# Antibody substitutions against a sigma-70 region 4 protein

The target was an RNA polymerase sigma-70 region 4 domain-containing protein from Lactonifactor, and the binder was an antibody Fv.

Target sequence: MEEEKTISDKKKMYLNSYKQAVIAAKLIEEEIEEIQIHKLNPSYTIEGMPHGNLKKDLSDYVVLIECKTKELIQARYRRIKLYSDIIDKIEHMEDETERNLLRLKYVHNKTWEEVGEALGYSYRQVHNIHNRALQDFKM

Starting design: VH: EVHLLESGGNLVQPGGSLRLSCAASGFTLSDDIMSWVRQAPGKGLEWVSGVLIFVDEEDYADAVKGRFTITRDNSKNTLYLQMNSLRAEDTAIYYCAKELISDDGLYPASWGQGTLVTVSS VL: DIQMTQSPSSLSASVGDRVTITCQASQDRLLLLAWYQQKPGKAPELRIYDATHLHTGVPSRFSGSGSGTDFTFTISSLQPEDIATYYCQQGYFTMATFGPGTKVDIK

Backbone model:
């Protein structure tokens, strides 16, 4: 009972890790875009920058963009690898409905309402299928 | 201009070892993503291994895992492939490549001319 | 395991013909795809990346399309120098997978 509940929580954390990896990559993309906007429109306050260093700041932007780009490549790699790992494990499951539910929820990031609508099930049915899917899912 | 030169290919017996070299010029190896791709005679292309050098992360195809190791010497701007426990099916031309980086893929883009490894009794 | 297939495995066409090669992934990896040209005795050369983008210096008669699991490579007007084997490739670092190749010849 307690062991089964703990295993289920670990499986949910693993399945949710793809969403977190998607968010992490998107945040770095936005940071790079913001840095590029400030580089082209130097009207401002970059907190922590010393006074009188504005002329040197262009080379600082280039270095910062290069560092963020490397972070982005690593974040994208993690996102793509998690997607592949999770899809592979879902596709090893025997039950088609359980596979479809896990894909909709954890890969396509649907709400439980959207999952129910796509599969043609009530909220209670979705909940029951989800519990069975977690039991059958192998990490 | 990016240039890659592989060397170290030779005839070896099964169970033997070789070390391939890939000398790089026109870019800094430590900032890049590199791969090894092989091609058996008359056959298609097969990815062997790769490395995200800037974070020291590497991986290998299942067929070579535990037998092949990527290493590097940044002072010589050179990538290496250490191949141990060689088998007949490892016979191929081995290419090193620099990856083109994209949002939706990484693609071996700049290739060396390859070095031939023959594993035969 | 992700597998790539290509069709056809070989073809012969006349100079000026439109040539089409297809590539199919065994499942959707949310990735795009590259096409390589390899002439006998030479290393492969990247022609198309991200399904549709011409690599630097590639003639405009080459084009690509597709997404998901189905991708297409087209030579709009085949030239003698286009005799080669063409490979598709999909991947992001450790997930790189090449198709089996399509041999293109002139009649």
């Amino acid at each position: 009972m307690e062991e089964e509940k703990t295993i289920s929580d670990k499986k949910k954390m693993y399945l949710n890790s793809y969403k977190q990896a998607v968010i992490a990559a998107k945040l770095i993309e936005e940071e790079i875009e913001e840095i590029q906007i400030h580089k082209l429109n130097p009207s401002y306050t970059i907190e922590g920058m010393p006074h009188g260093n504005l002329k040197k700041d262009l080379s600082d932007y280039v270095v910062l963009i290069e560092c963020k780009t490397k972070e982005l490549i690593q974040a994208r790699y993690r996102r793509i690898k998690l997607y592949s790992d999770i899809i592979d494990k879902i596709e090893h499951m025997e039950d088609e409905t359980e596979r479809n539910l896990l894909r909709l929820k954890y890969v396509h990031n649907k709400t439980w309402e959207e999952v129910g609508e796509a599969l043609g099930y009530s909220y209670r049915q979705v909940h029951n299928i989800h519990n069975r899917a977690l039991q059958d899912f192998k990490m | 201009e990016v240039h890659l030169l592989e060397s170290g290919g030779n005839l070896v017996q099964p169970g033997g070892s070789l070390r391939l070299s890939c000398a790089a010029s026109g870019f800094t190896l430590s900032d890049d993503i590199m791969s090894w791709v092989r091609q058996a005679p008359g056959k298609g292309l097969e990815w062997v291994s790769g490395v995200l050098i800037f974070v020291d992360e590497e991986d290998y195809a299942d067929a070579v895992k535990g037998r092949f190791t990527i290493t590097r010497d940044n002072s010589k701007n050179t990538l290496y492939l250490q191949m141990n426990s060689l088998r007949a099916e490892d016979t191929a031309i081995y290419y090193c490549a620099k990856e083109l980086i994209s949002d939706d893929g990484l693609y071996p883009a700049s290739w060396g001319q390859g070095t031939l490894v023959t594993v035969s009794s | 395991d992700i597998q790539m297939t290509q069709s056809p495995s070989s073809l012969s066409a006349s100079v000026g013909d439109r040539v089409t090669i297809t590539c199919q992934a065994s499942q959707d990896r949310l990735l795009l795809l590259a096409w390589y040209q390899q002439k006998p005795g030479k290393a492969p050369e990247l022609r198309i990346y991200d399904a549709t983008h011409l690599h630097t210096g590639v003639p405009s008669r080459f084009s690509g399309s597709g997404s998901g699991t189905d991708f297409t490579f087209t030579i709009s007007s085949l030239q003698p120098e286009d005799i080669a084997t063409y490979y598709c490739q999909q991947g992001y670092f450790t997930m790189a997978t090449f198709g089996p190749g399509t041999k293109v010849d002139i009649k």

The site lay along a helix, where I73, Y77, I80 and Y83 offered nonpolar surface among the positive charges of K70, R76 and K81. Binder residues carry H: for the heavy chain or L: for the light chain, numbered sequentially along each; target residues have no prefix. All structures and binding changes were computed, not measured.

## H:L106Q and L:L30G

H:L106Q with L:L30G gave a worse predicted binder than the starting design. H:L106 had made no steady contact, while L:L30 in CDR-L1 had rested against Y83. The variant could not be placed reliably on the target. Glycine offers no side chain to cover an aromatic ring, which may have contributed.

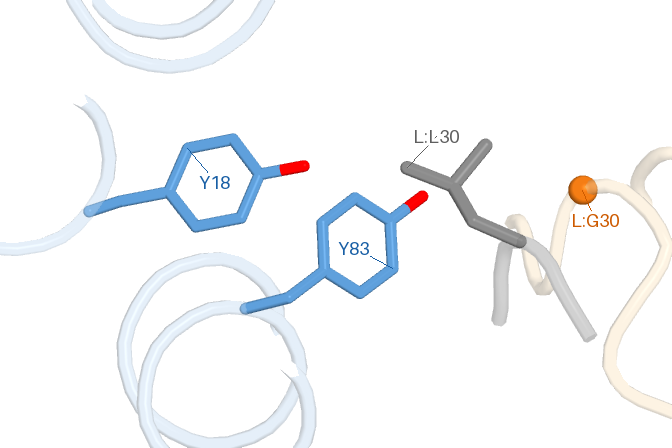
L:L30G near Y18 and Y83, with the old side chain gray, the new one orange and target residues blue. In every panel, a dashed line is a polar contact in that particular model; the discussion ignores those that don't recur across predictions.

## L:L31E and L:M95R

Engineered into the starting design, L:L31E and L:M95R loosened predicted binding. Both original residues had touched I80, and L:M95 also reached K81 and S84. No dependable binding geometry emerged. Placing two charges beside the nonpolar I80 was plausibly costly.

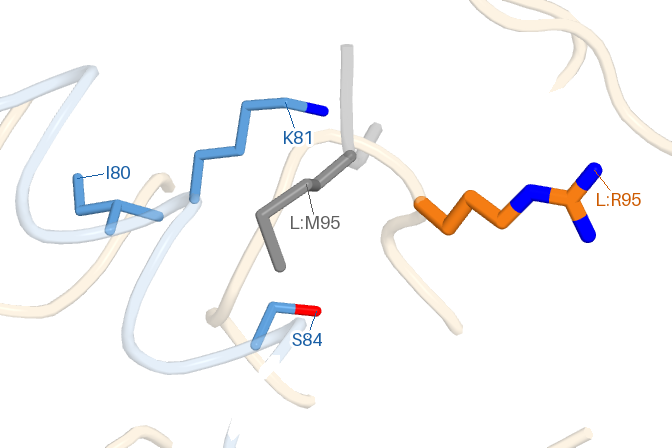
L:M95R beside I80, K81 and S84.

## H:S102T and H:D103A

With H:S102T and H:D103A introduced, the predicted verdict was improvement, and both were carried forward. In CDR-H3, H:D103 had formed a salt bridge with R76; the alanine instead hydrogen-bonded to R79 through the backbone. H:T102 grazed both arginines, where serine had grazed only R76.

The binder also shifted: H:F54 moved from K70 and I73 to Q74, H:I101 moved from I73 to R76, and H:L52 met Y77. The new seating may have outweighed the lost salt bridge.

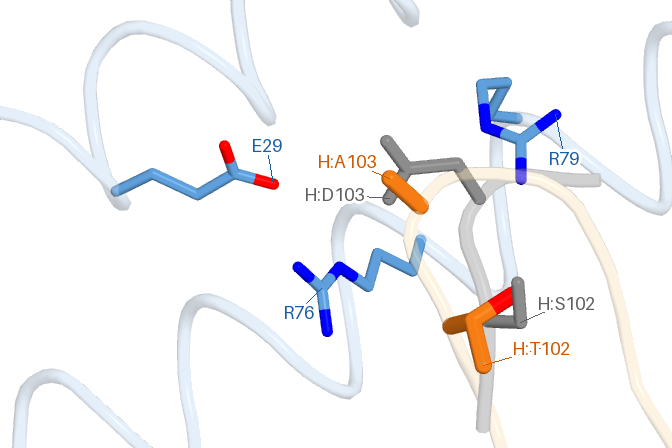
H:D103A and H:S102T near E29, R76 and R79, with the old binder laid onto the new pose.

## L:F93K

With L:F93K alone, binding was predicted to be better, and the lysine was kept. The CDR-L3 phenylalanine had lain against Y77 and K81. Lysine instead touched S84 and formed a salt bridge with D88, suggesting that a long, positive side chain suited this acidic spot. Elsewhere, H:E57 exchanged Y77 for a salt bridge with K81, H:I101 gained I73 and Y77, and L:Y92 left I80.

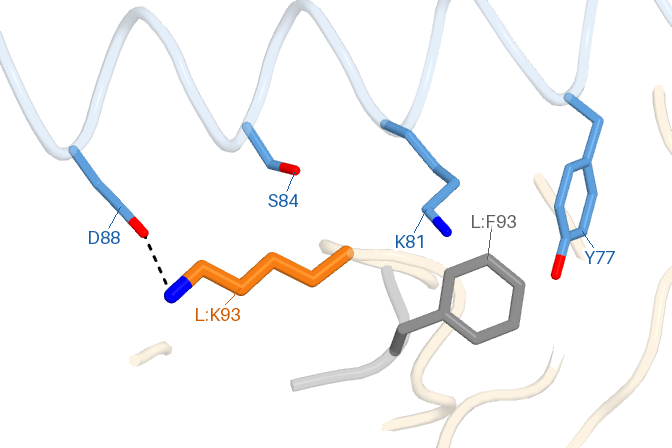
L:F93K among Y77, K81, S84 and D88.

## H:I33V and H:A103L

The predicted effect of H:I33V and H:A103L on affinity was strongly detrimental. H:I33 in CDR-H1 had covered I73 and Y77, and H:A103 had bonded to R79. The variant had no trustworthy pose. Valine may have fallen short of the nonpolar patch, or leucine may have crowded the loop.

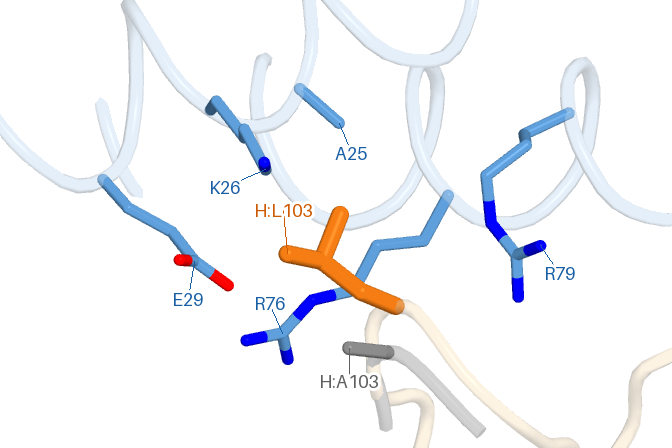
H:A103L near A25, K26, E29, R76 and R79.

## H:I101W and L:L30Y

With H:I101W and L:L30Y, predicted affinity fell far below that of the best design so far. H:I101 had nestled among I73, R76, Y77 and I80, while L:L30 touched Y83 and H108. The modelled complex became too uncertain to read. Both replacements were larger, and tryptophan may have overfilled a space that isoleucine already fitted.

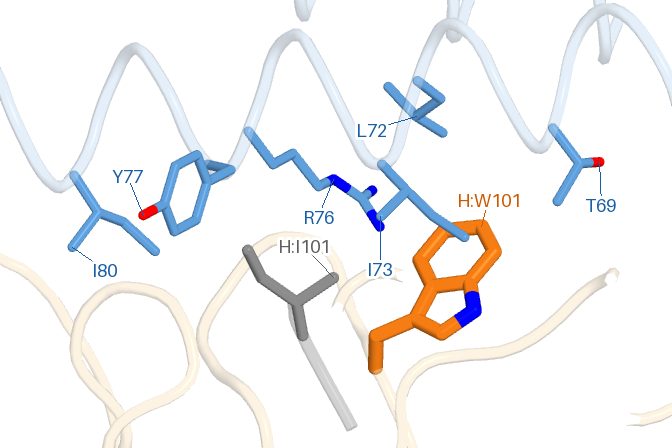
H:I101W among T69, L72, I73, R76, Y77 and I80.

## H:A103Y and L:R29N

H:A103Y with L:R29N made a worse predicted binder. Tyrosine kept the backbone bond to R79 without adding a contact. In CDR-L1, asparagine kept the backbone bond to Y83 but lacked the arginine's packing against Y83 and I87 and its salt bridge with D88. L:Y92 also lost its hydrogen bonds to D88 and the S84 backbone. The thinning of this light-chain network was a plausible cause.

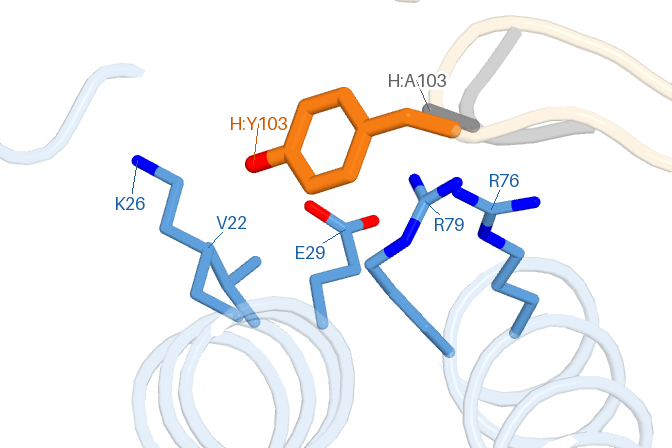
H:A103Y near V22, K26, E29, R76 and R79.

## H:E57M and L:Y92K

Built into the best design so far, H:E57M and L:Y92K greatly loosened predicted binding. H:E57 in CDR-H2 had paired with K81. L:Y92 had lain against Y83, S84 and D88, hydrogen-bonding to the last two. No convincing pose remained. Methionine cannot form a salt bridge, and lysine, though opposite in charge to D88, probably could not replace a ring and hydroxyl together.

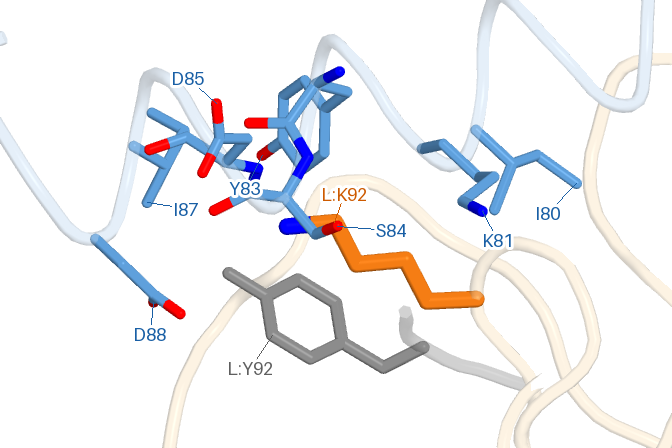
L:Y92K near Y83, S84, I87 and D88, with the variant laid onto the earlier design's pose.

## H:L52Y and H:L106F

For H:L52Y and H:L106F, the computed verdict was severe impairment. Tyrosine touched Q74 and Y77 just as the CDR-H2 leucine had. At H:106, a glancing contact with I80 became packing against Y77 and I80. Meanwhile H:I33 left I73, H:D59 lost its salt bridge with K81, and L:Y92 left Y83. These exchanges did not clearly explain so large a drop, though two new rings beside Y77 may have caused crowding.

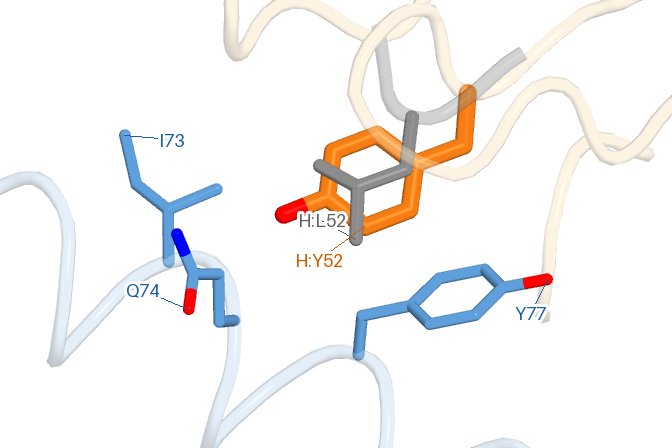
H:L52Y beside I73, Q74 and Y77.

## H:L52T and L:R29M

With H:L52T and L:R29M, binding was expected to be poorer. Threonine retained Y77 but no longer reached Q74. Methionine held none of the arginine's contacts with Y83, I87 and D88, while L:L30 left H108 and L:Y92 left S84. A long but uncharged side chain apparently could not stand in for L:R29, although the threonine's share was unknown.

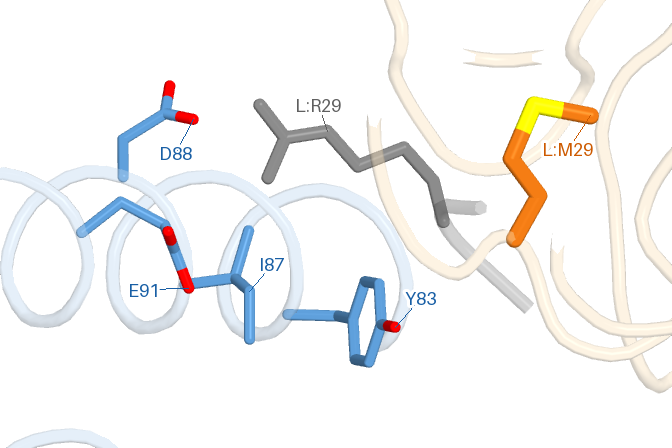
L:R29M near Y83, I87, D88 and E91.

## H:A103E and L:R29V

The modelled effect of H:A103E and L:R29V on affinity was sharply detrimental. Glutamate preserved the backbone bond to R79 but brought a negative charge close to E29. Valine lost every steady contact that L:R29 had made, and L:Y92 lost its bond to the S84 backbone. H:D104 gained a salt bridge with R79, but H:E57 lost one with K81. Repulsion from E29 may have compounded the light-chain losses.

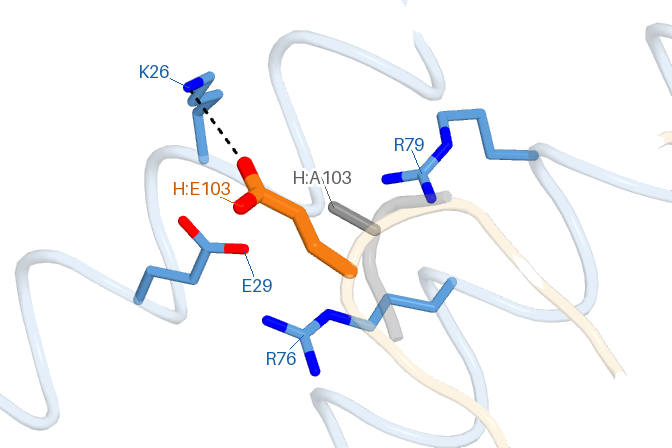
H:A103E near K26, E29, R76 and R79.

## H:V51R and H:G105E

H:V51R and H:G105E left predicted affinity diminished versus the best design so far. H:V51 had only brushed Y77, and arginine found no lasting partner. Glutamate skimmed R79 and I80, where glycine had skimmed I80, but formed no salt bridge. H:L52 left Q74, and L:Y92 lost its Y83 packing and its bond to the S84 backbone. The substitutions may therefore have acted indirectly, by disturbing the loops.

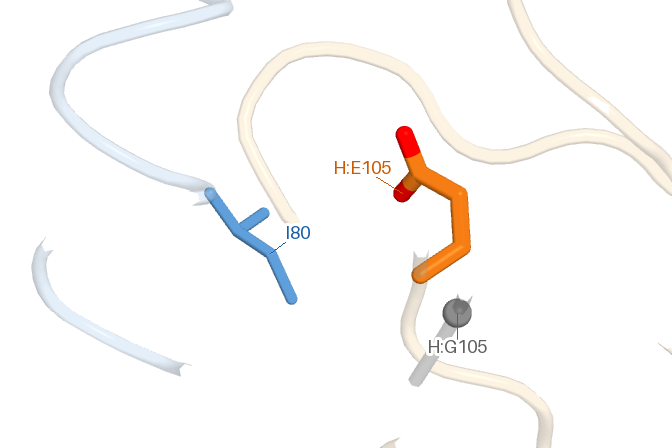
H:G105E beside I80.

## H:A103L and L:K93L

H:A103L with L:K93L yielded a much worse predicted binder, in a shifted pose. H:L103 touched the target's I32, and its backbone bond moved from R79 to R76. L:L93 lay against Y77, giving up S84 and the salt bridge with D88. H:D104 gained a salt bridge with R76, but H:D31 lost K70 and H:I33 lost Y77. The new nonpolar contacts seemed poor compensation for losing charge pairs at both ends of the site.

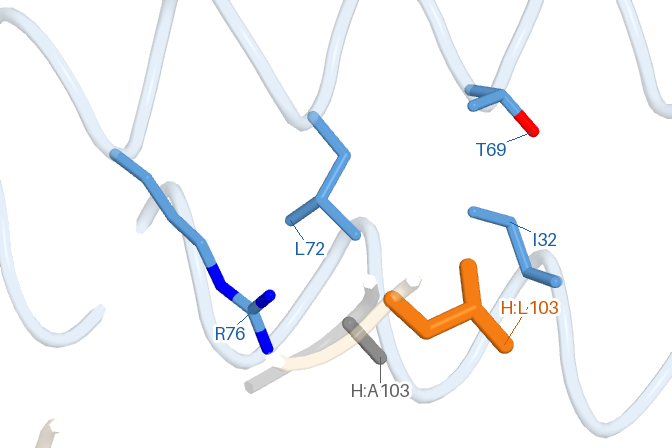
H:A103L near I32, T69, L72 and R76, with the old binder laid onto the new pose.

## L:L30S and L:Y92L

Introduced together, L:L30S and L:Y92L loosened predicted binding considerably. Serine lost the leucine's contacts with Y83 and H108. L:L92 still touched Y83 and S84 but, lacking a hydroxyl, made neither of the tyrosine's hydrogen bonds. L:R29 also lost its backbone bond to Y83. Nonpolar packing at L:92 appeared insufficient, at least with L:30 shortened too.

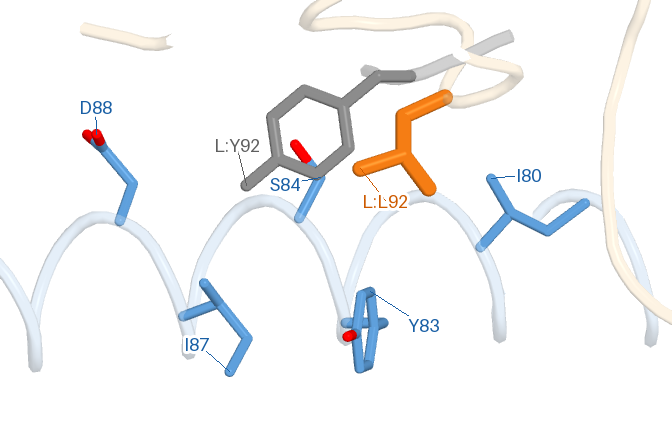
L:Y92L among I80, Y83, S84, I87 and D88.

## H:G105Y and L:T94H

With H:G105Y and L:T94H, the predicted verdict was impairment. Tyrosine at H:105 merely grazed R79 and I80, little more than glycine had done. Histidine in CDR-L3 touched Y77 and K81, as threonine had. L:Y92 again lost its bond to the S84 backbone, hinting that the added bulk unsettled the light chain, though the contacts gave little other explanation.

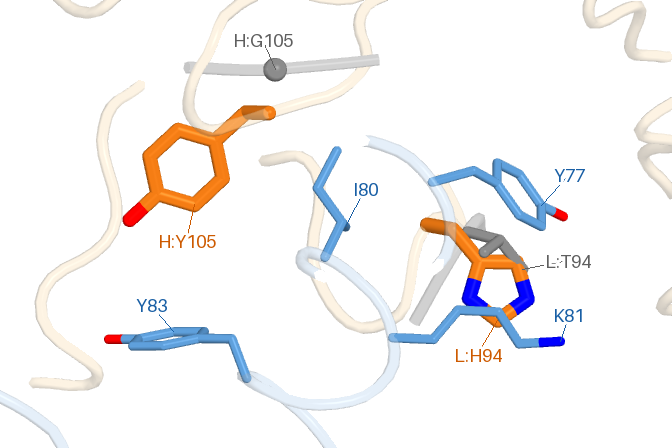
L:T94H and H:G105Y near Y77, I80, K81 and Y83.

## H:L52A and H:D104T

With H:L52A and H:D104T, binding was predicted to be better, and both were kept. Alanine retained Y77 and gave up Q74, while H:T104 only brushed R79, like the aspartate before it. The gains lay nearby: H:F54 added I73 and Y77, and H:V55 reached Y77. In exchange, H:I33 left I73, and H:D59 and L:T94 left K81.

A smaller H:52 may have let CDR-H2 settle around Y77. However, threonine there had belonged to a poorer variant, alongside L:R29M, and H:D104T was never tried alone, so the credit stayed with the pair.

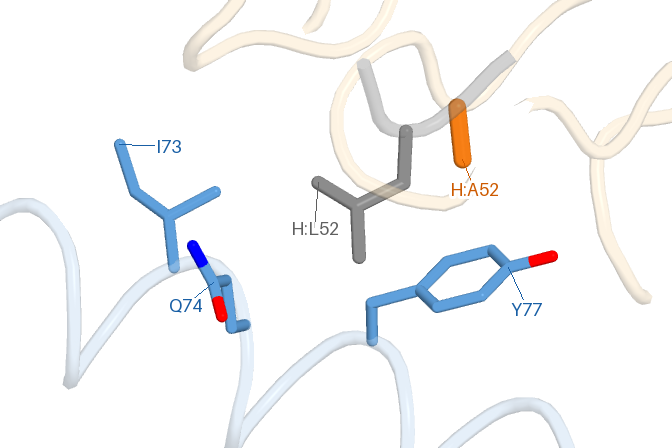
H:L52A beside I73, Q74 and Y77.

## The final design

The best design overall combined H:L52A, H:S102T, H:D103A, H:D104T and L:F93K. It was predicted to bind far better than the start, with moderate confidence in the modelled interface.

Final design: VH: EVHLLESGGNLVQPGGSLRLSCAASGFTLSDDIMSWVRQAPGKGLEWVSGVAIFVDEEDYADAVKGRFTITRDNSKNTLYLQMNSLRAEDTAIYYCAKELITATGLYPASWGQGTLVTVSS VL: DIQMTQSPSSLSASVGDRVTITCQASQDRLLLLAWYQQKPGKAPELRIYDATHLHTGVPSRFSGSGSGTDFTFTISSLQPEDIATYYCQQGYKTMATFGPGTKVDIK

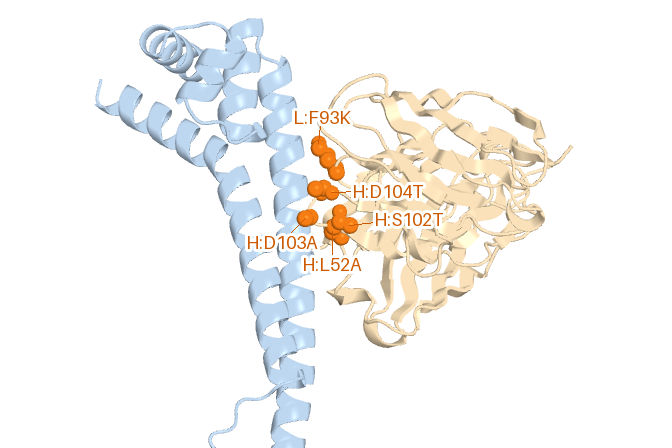
The whole final complex, with the target pale blue, the binder pale orange and side chains that differ from the start as orange spheres.

## What this target wants

The predictions favored a close, mostly nonpolar fit around Y77, supplied by H:I33, H:A52, H:F54, H:V55 and H:I101, with a hydrogen bond from H:E57. H:I101 also spanned I73, R76 and I80. Beside it, small residues at H:102 and H:103 met R79 through backbone hydrogen bonds.

At the ends of the site, the predictions favored complementary charge: acidic H:D31 against K70, and basic L:R29 and L:K93 against D88. L:Y92 supplied a ring and hydrogen bonds at S84 and D88, while nonpolar L:L30 covered H108.

They disfavored bulky rings at H:52, H:101 and H:105, larger or acidic side chains at H:103 near E29, new charges beside I80, and replacement of L:R29, L:L30 or L:Y92. Only L:F93K was tested alone, so the other preferences remained inferences from paired substitutions and modelled contacts.